A methionine near the end of the target chain marked this site, sitting on a helix beside a beta strand that ended in an aspartate-bearing loop. The target was cobalamin adenosyltransferase from Pseudomonadota, and the binder was a 63-residue minibinder. All structures and effects described here were model predictions, plausible but never measured.

Target sequence: MSIYVTQHIIDWRAASEAVRGAMQTAERIGIRINVAIVDASGNLVAFLRAPGAFLHSIEIAIDKAYCAAGFSMPTAHLAQVLESQPPAVKACLQLRPRLVTIGGGVPIRFDGSLIGAIGVSGASEEDDIQCATAGIEAMMQLERGA

Starting binder: DNIIRYEDPKTGIYVLFSRKTKRYASNGGEEVLKAFRAALKDPSKVDAPTREAMEYVLREAAK

Folding the sequences together gives this model.
Amino acid sequence: MSIYVTQHIIDWRAASEAVRGAMQTAERIGIRINVAIVDASGNLVAFLRAPGAFLHSIEIAIDKAYCAAGFSMPTAHLAQVLESQPPAVKACLQLRPRLVTIGGGVPIRFDGSLIGAIGVSGASEEDDIQCATAGIEAMMQLERGA
Amino acid sequence: DNIIRYEDPKTGIYVLFSRKTKRYASNGGEEVLKAFRAALKDPSKVDAPTREAMEYVLREAAK
């Protein structure tokens, strides 16, 4: 056994296509969002802001991506996990900086490997998740691109 | 369209499988595999391309 592990991290071209795809879906459904991609270690790789999106949702989008990568689960699922904790544990976790349990953060697994995460904020939880999914789909269309 | 899309409507866990490359993206790990195993207990409720994609993913995960 080695004293290190290998990680696969999302390429910046894939991250760029994911934020573009999320933004295109937001325009189609008539909302303004912020969208962020982090890699598997939580480092910011790509970000786009629709002008007019709520200012506070800039950092929320980034933190949704961060949480989704860090916990390797959708932030909507993390909300459910947090609600199942003993009250003292829940209260402690809710005080952590950058912990976001609102849906719209989605891990990106590719062939089973966590390569990053996408975070979308600026609209309803449902719309944010829809845009996040559209972003992942857009980068999948790029796979083995012309 | 090259992408097979499957979503467990109860949990929102999904897979985007490329028919061309046999590569896939998902928003979950073991939850996806568990959902696929459960769905394949009654394969008549899953269309053939989606069933084949599910079976492929489960085989690759077992390696």
């Amino acid at each position: 056994m080695s004293i290190y592990v290998t990680q696969h991290i999302i390429d910046w071209r894939a991250a760029s296509e994911a934020v573009r795809g999320a933004m295109q879906t937001a325009e189609r459904i008539g909302i303004r969002i912020n969208v962020a991609i982090v890699d598997a270690s939580g480092n910011l790789v790509a970000f786009l802001r629709a002008p007019g999106a709520f200012l506070h949702s800039i950092e929320i989008a980034i933190d949704k991506a961060y949480c989704a990568a860090g916990f390797s689960m959708p932030t909507a699922h993390l909300a459910q996990v947090l609600e199942s904790q003993p009250p003292a544990v829940k209260a402690c976790l809710q005080l952590r900086p950058r912990l976001v349990t609102i849906g719209g953060g989605v891990p990106i697994r590719f062939d089973g490997s966590l390569i990053g995460a996408i975070g979308v904020s600026g609209a309803s939880e449902e719309d944010d998740i829809q845009c996040a999914t559209a972003g992942i789909e857009a980068m999948m269309q790029l796979e083995r691109g012309a | 369209d090259n992408i097979i899309r499957y979503e467990d409507p109860k949990t929102g866990i999904y897979v985007l499988f490329s028919r061309k490359t046999k590569r896939y993206a998902s928003n979950g790990g073991e939850e996806v595999l568990k959902a696929f195993r459960a769905a394949l207990k009654d394969p008549s409720k899953v269309d053939a391309p989606t069933r084949e994609a599910m079976e492929y993913v489960l085989r690759e995960a077992a390696k």

The binder's first strand paired R5 with target E137, and its second laid Y14 against T133 and L16 against I136, E137 and the methionine, M140. On the third, R23 met target F110, D111 and E143, A25 touched M140, and Y24 and S26 made backbone hydrogen bonds to D111 and R109. Each mutant was built on the reference, the best design up to that point.

The binder with E7V was expected to bind less avidly than the reference. Neither side chain at this first-strand position touched the target steadily, and Y14 even gained a hydrogen bond to target E137, so the contacts left the decline unexplained.

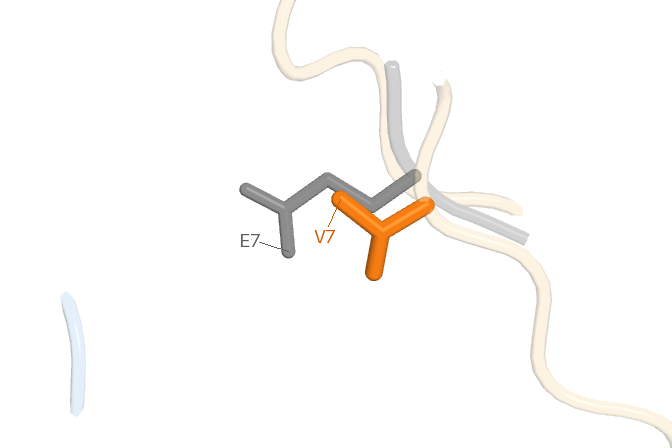
E7V, with no target residue near enough to draw; close-ups show old side chains in gray, new ones in orange and target residues in blue. In every panel, a dashed line is a polar contact in that particular model; the text counts only contacts that most of the models share.

L16W registered as an improvement in predicted affinity and became the reference. Tryptophan kept leucine's contacts with target I136, E137 and M140 and also reached T133. A broad aromatic ring probably covered this face of the helix more fully.

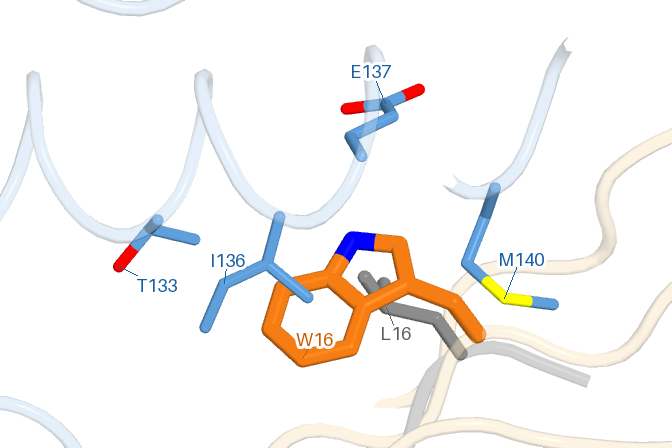
L16W with target T133, I136, E137 and M140.

The S18H/T21Y/Y24L mutant was predicted to bind less avidly than the reference. Position 18 still only grazed target M140 and E143, while loop residue 21 traded E143 for G145 and stayed on R144. L24 kept its backbone bonds to D111 but lost tyrosine's packing there, a possible cost that could not be separated from the other mutations.

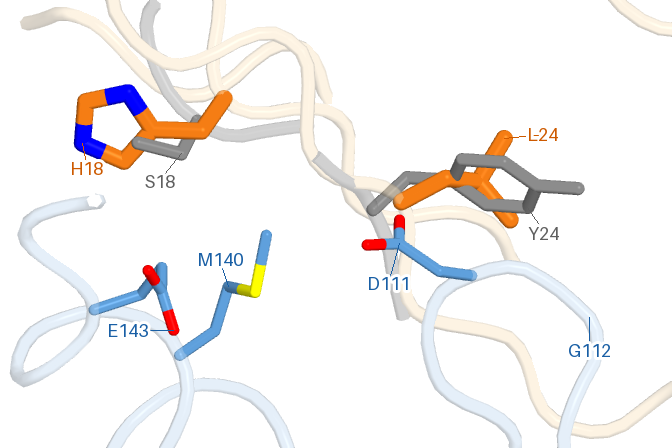
Y24L and S18H with target D111, G112, M140 and E143.

In this binder, I3K/A25V/S26D sharply reduced predicted binding. I3 had rested on target M140 and Q141, which lysine scarcely reached. V25 added contact with F110 and D26 formed a salt bridge to R109, yet these apparent gains did not rescue the combination.

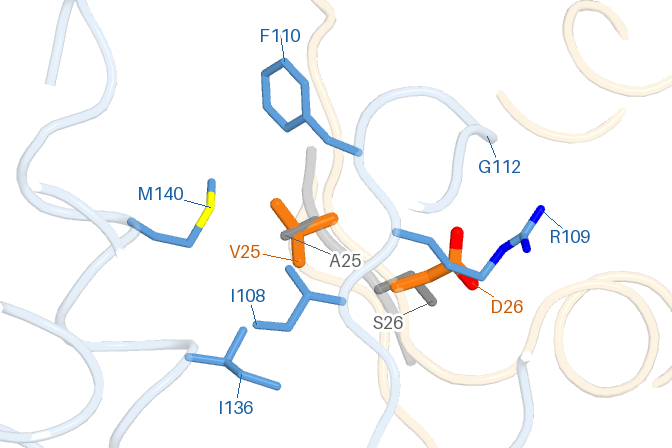
A25V and S26D with target I108, R109, F110, I136 and M140.

Given R5H/S26D/G29N, the model expected greatly diminished binding and could not place the binder with confidence. The mutations altered the salt-bridge partner of target E137, the residue paired with R109, and a loop glycine that had brushed R109. None could be blamed individually.

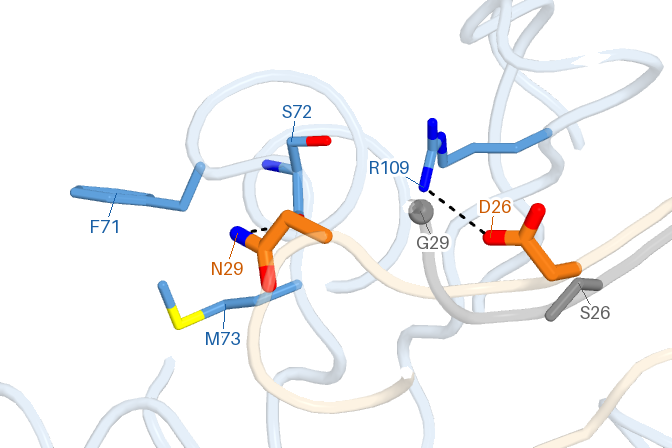
S26D and G29N with target F71, S72, M73 and R109.

For R23E, the prediction was that binding deteriorated. Glutamate still lay against target F110 and D111 and found a salt bridge with R144, but it replaced arginine's attraction to D111 with a like charge close by. The new pairing apparently did not repay that exchange.

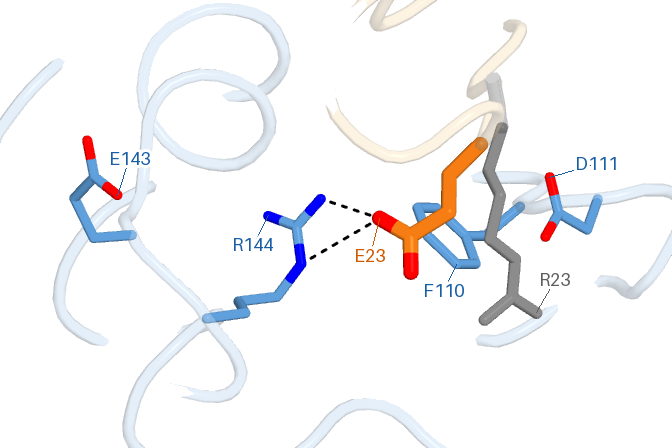
R23E with target F110, D111, E143 and R144.

With S18W/S26N/G28P, the binder was expected to bind far less avidly, and no reliable pose emerged. S18 had lain at the fringe of target M140 and E143, and S26 and G28 beside R109. Either the bulky tryptophan or a backbone stiffened by proline could have disturbed the fit, as could the asparagine.

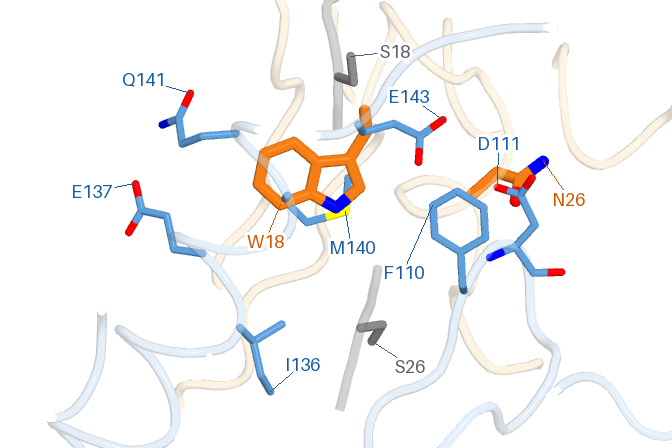
S18W and S26N, laid onto the earlier design's pose, with target F110, D111, I136, M140 and E143.

S26D alone brought a steep decline in predicted affinity. Aspartate kept serine's backbone bond to target R109 and added packing and a salt bridge, so the contacts did not account for the loss. Aspartate's poor suitability for beta strands may have mattered. The mutation was evidently enough to sink a design, though its earlier companions were not thereby cleared.

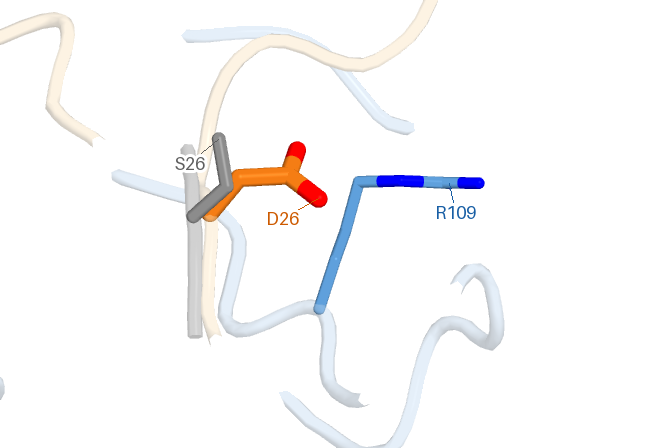
S26D with target R109.

The I3Y/R5K/R23K mutant was predicted to bind much less avidly, and its placement was uncertain. Both lysines preserved the charge that had faced target E137 and D111, but lacked arginine's reach and flat hydrogen-bonding head. Tyrosine simultaneously added bulk where I3 had met M140 and Q141, leaving the cause open.

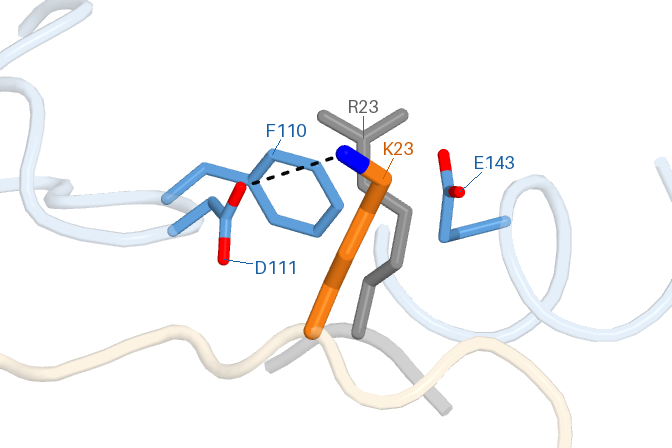
R23K with target F110, D111 and E143.

I3H greatly reduced modelled binding. Histidine gave up isoleucine's packing on target M140 and Q141 and merely skimmed R144. A nonpolar, strand-favoring side chain seemed better suited to this spot beside the methionine.

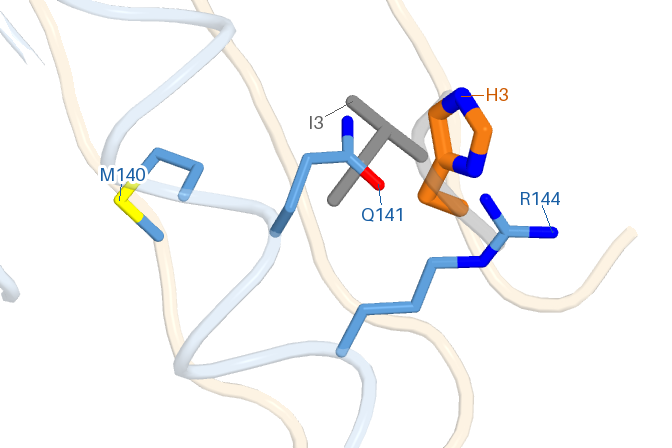
I3H with target M140, Q141 and R144.

Given W16L/R23L/S26E, the model expected diminished binding, in a shifted pose. L16 touched the same helix residues as tryptophan, but L23 kept only target F110. E26 exchanged the backbone bond to R109 for a salt bridge and contact with P74. Y24 left D111 and bonded to the R109 backbone instead, suggesting that the strand pairing had slipped.

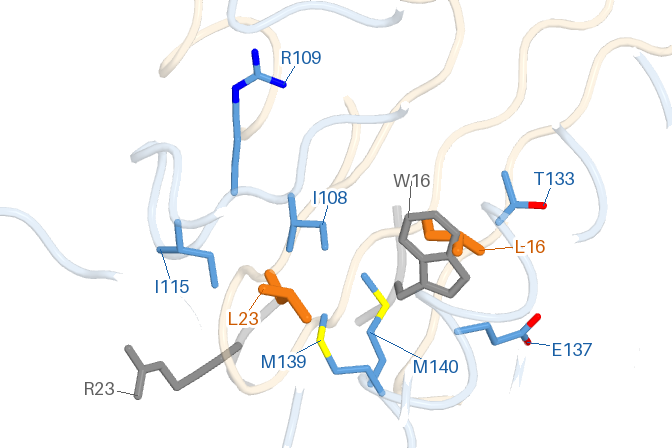
W16L and R23L with target I108, R109, T133, E137 and M140.

For A25T, predicted binding deteriorated. Threonine touched target M140 as alanine had, but W16 lost its own contact with that methionine, and a new bond from the T11 backbone to target H77 did not compensate. The larger, polar branch may have crowded a space suited to a methyl group.

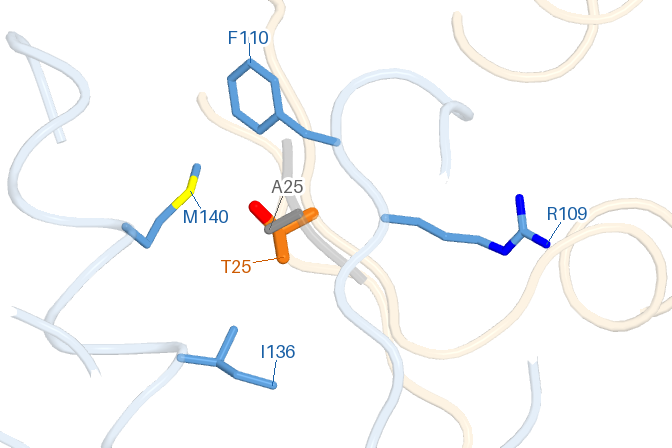
A25T with target R109, F110, I136 and M140.

The binder carrying Y24V was expected to bind less avidly than the reference. Like leucine before it, valine preserved the backbone bonds to target D111 but lost the packing against it. This single mutation suggested that the ring contributed beyond the strand pairing.

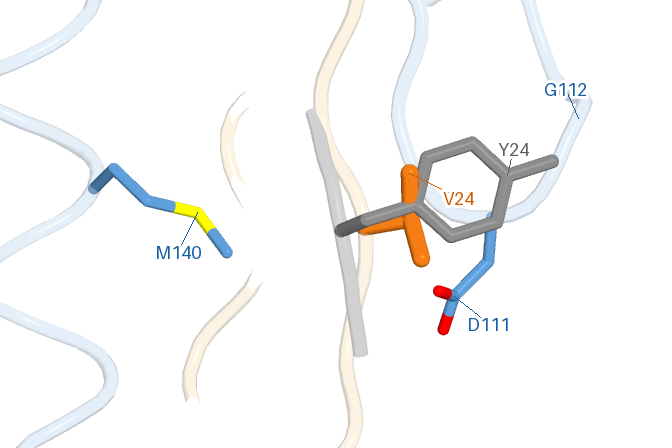
Y24V with target D111, G112 and M140.

R23L on its own caused a large fall in predicted affinity and left no dependable pose. Leucine could offer target F110 a nonpolar surface but could not replace the salt bridge to D111. Why it had done less harm alongside W16L/S26E was unclear, although that mutant had docked differently.

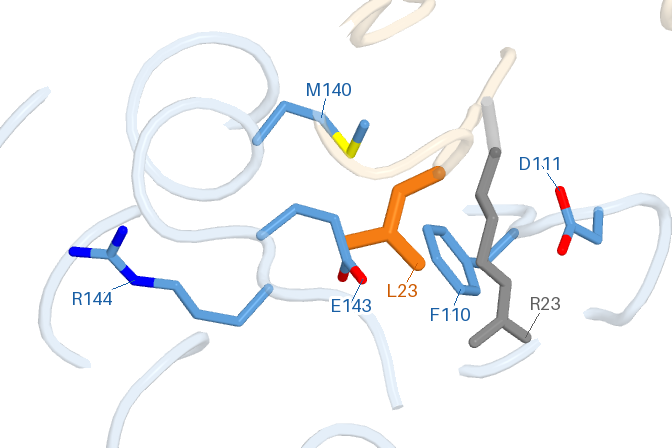
R23L, laid onto the earlier design's pose, with target F110, D111, M140 and E143.

The R23I mutant was predicted to bind far less avidly, again without a settled pose. Isoleucine likewise removed the charge facing target D111. Since even glutamate had fared better than either nonpolar residue alone, the position probably valued a long side chain with a polar tip as well as positive charge.

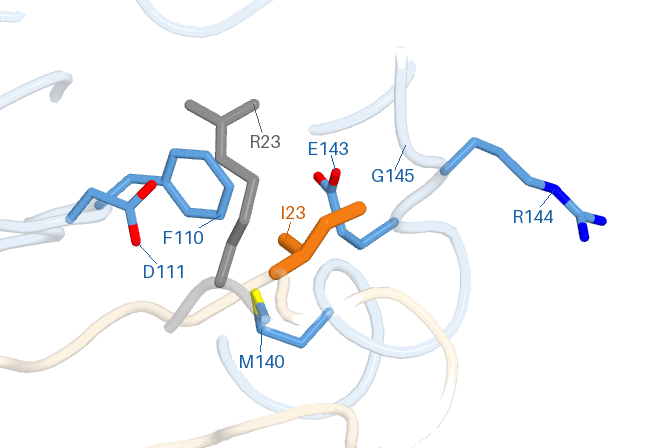
R23I, laid onto the earlier design's pose, with target F110, D111, E143 and R144.

W16F boosted predicted binding and was carried forward. Phenylalanine met the same target residues as tryptophan, T133, I136, E137 and M140, so the contacts alone gave no reason. The smaller ring may have kept the aromatic coverage while fitting more easily.

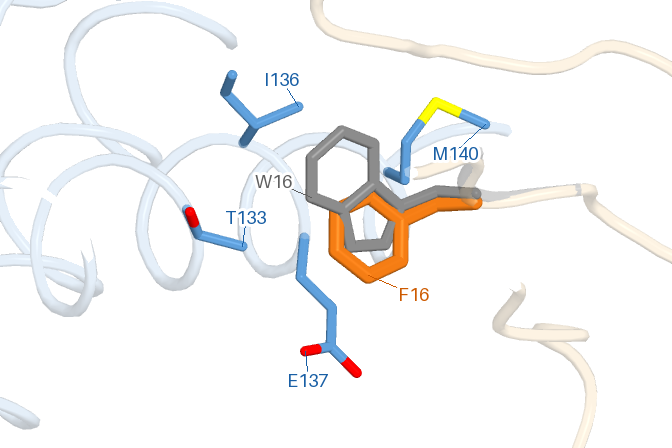
W16F with target T133, I136, E137 and M140.

Given V15L/N27S/V46A, the model expected improved binding, and this mutant became the reference. Positions 15 and 46 had no steady target contact before or after. N27 had only brushed target P74, V106 and P107, whereas S27 bonded to R109 through its backbone. E7 gained a hydrogen bond to T133, P9 reached E126 and Y14 reached V106, while I3 and F16 left M140 and T21 left R144. The interface seemed to lean toward the start of the helix, with no single mutation identifiable as the cause.

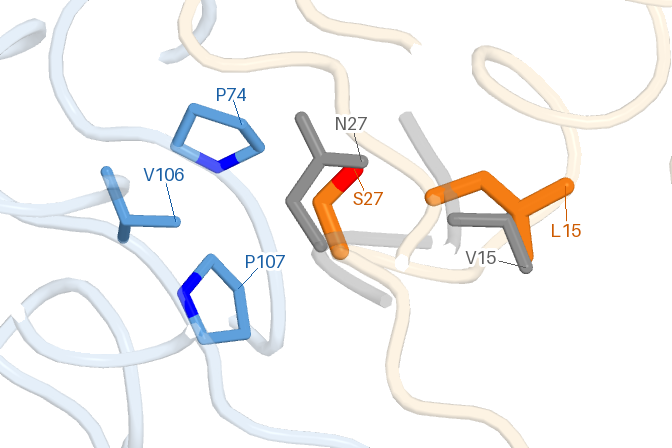
N27S and V15L with target P74, V106 and P107.

For D8Q/P9R/S26T, the computed verdict was that binding improved, and the mutations were kept. Q8 remained marginal to target I129. P9 had rested on E126, whereas R9 packed against and hydrogen-bonded to Q130, with K10 taking over E126. T26 retained the backbone bond to R109, and S27 settled on P74. The longer loop residue and strand-favoring threonine were both plausible contributors, but neither was tested alone.

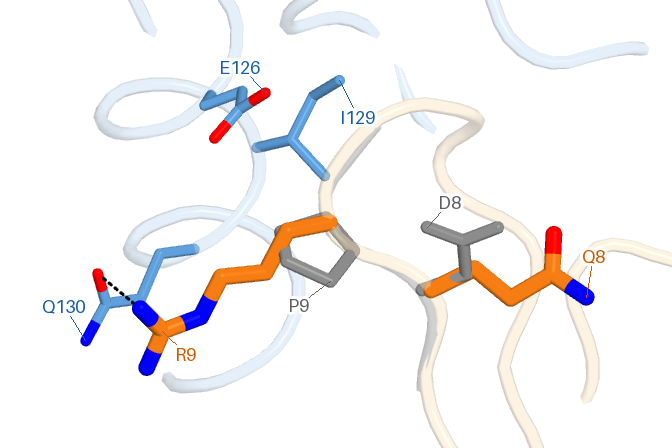
P9R and D8Q with target E126, I129 and Q130.

That mutant was the best overall, combining D8Q/P9R/V15L/L16F/S26T/N27S/V46A. It was predicted to bind far better than the starting design, through a confidently modelled interface.

Final binder: DNIIRYEQRKTGIYLFFSRKTKRYATSGGEEVLKAFRAALKDPSKADAPTREAMEYVLREAAK

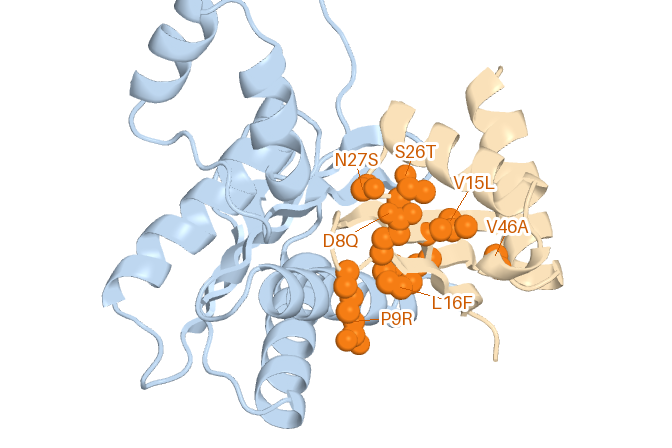
The whole final complex, with the target in pale blue, the binder in pale orange and side chains that differ from the start as orange spheres.

The predictions favored a binder whose third strand paired with target R109 and D111 while its other strands covered the neighboring helix. On that helix they preferred an aromatic residue at binder position 16, phenylalanine most of all, over target T133, I136 and E137. Y14 lay alongside and R5 paired with E137, though neither was varied alone. At the D111 end they favored arginine at 23, tyrosine at 24 and a small alanine at 25 against M140. Small hydroxyl residues suited position 26, and R9 reaching target Q130 belonged to the best combination. Isoleucine at 3 and glutamate at 7 were worth keeping, although isoleucine's packing on M140 did not persist.

The predictions disfavored acidic or aliphatic residues at 23, loss of the ring at 24, threonine at 25, histidine at 3 and aspartate at 26. No mutant that aimed an acidic side chain at target R109 or R144 improved on its reference, even when the salt bridge formed.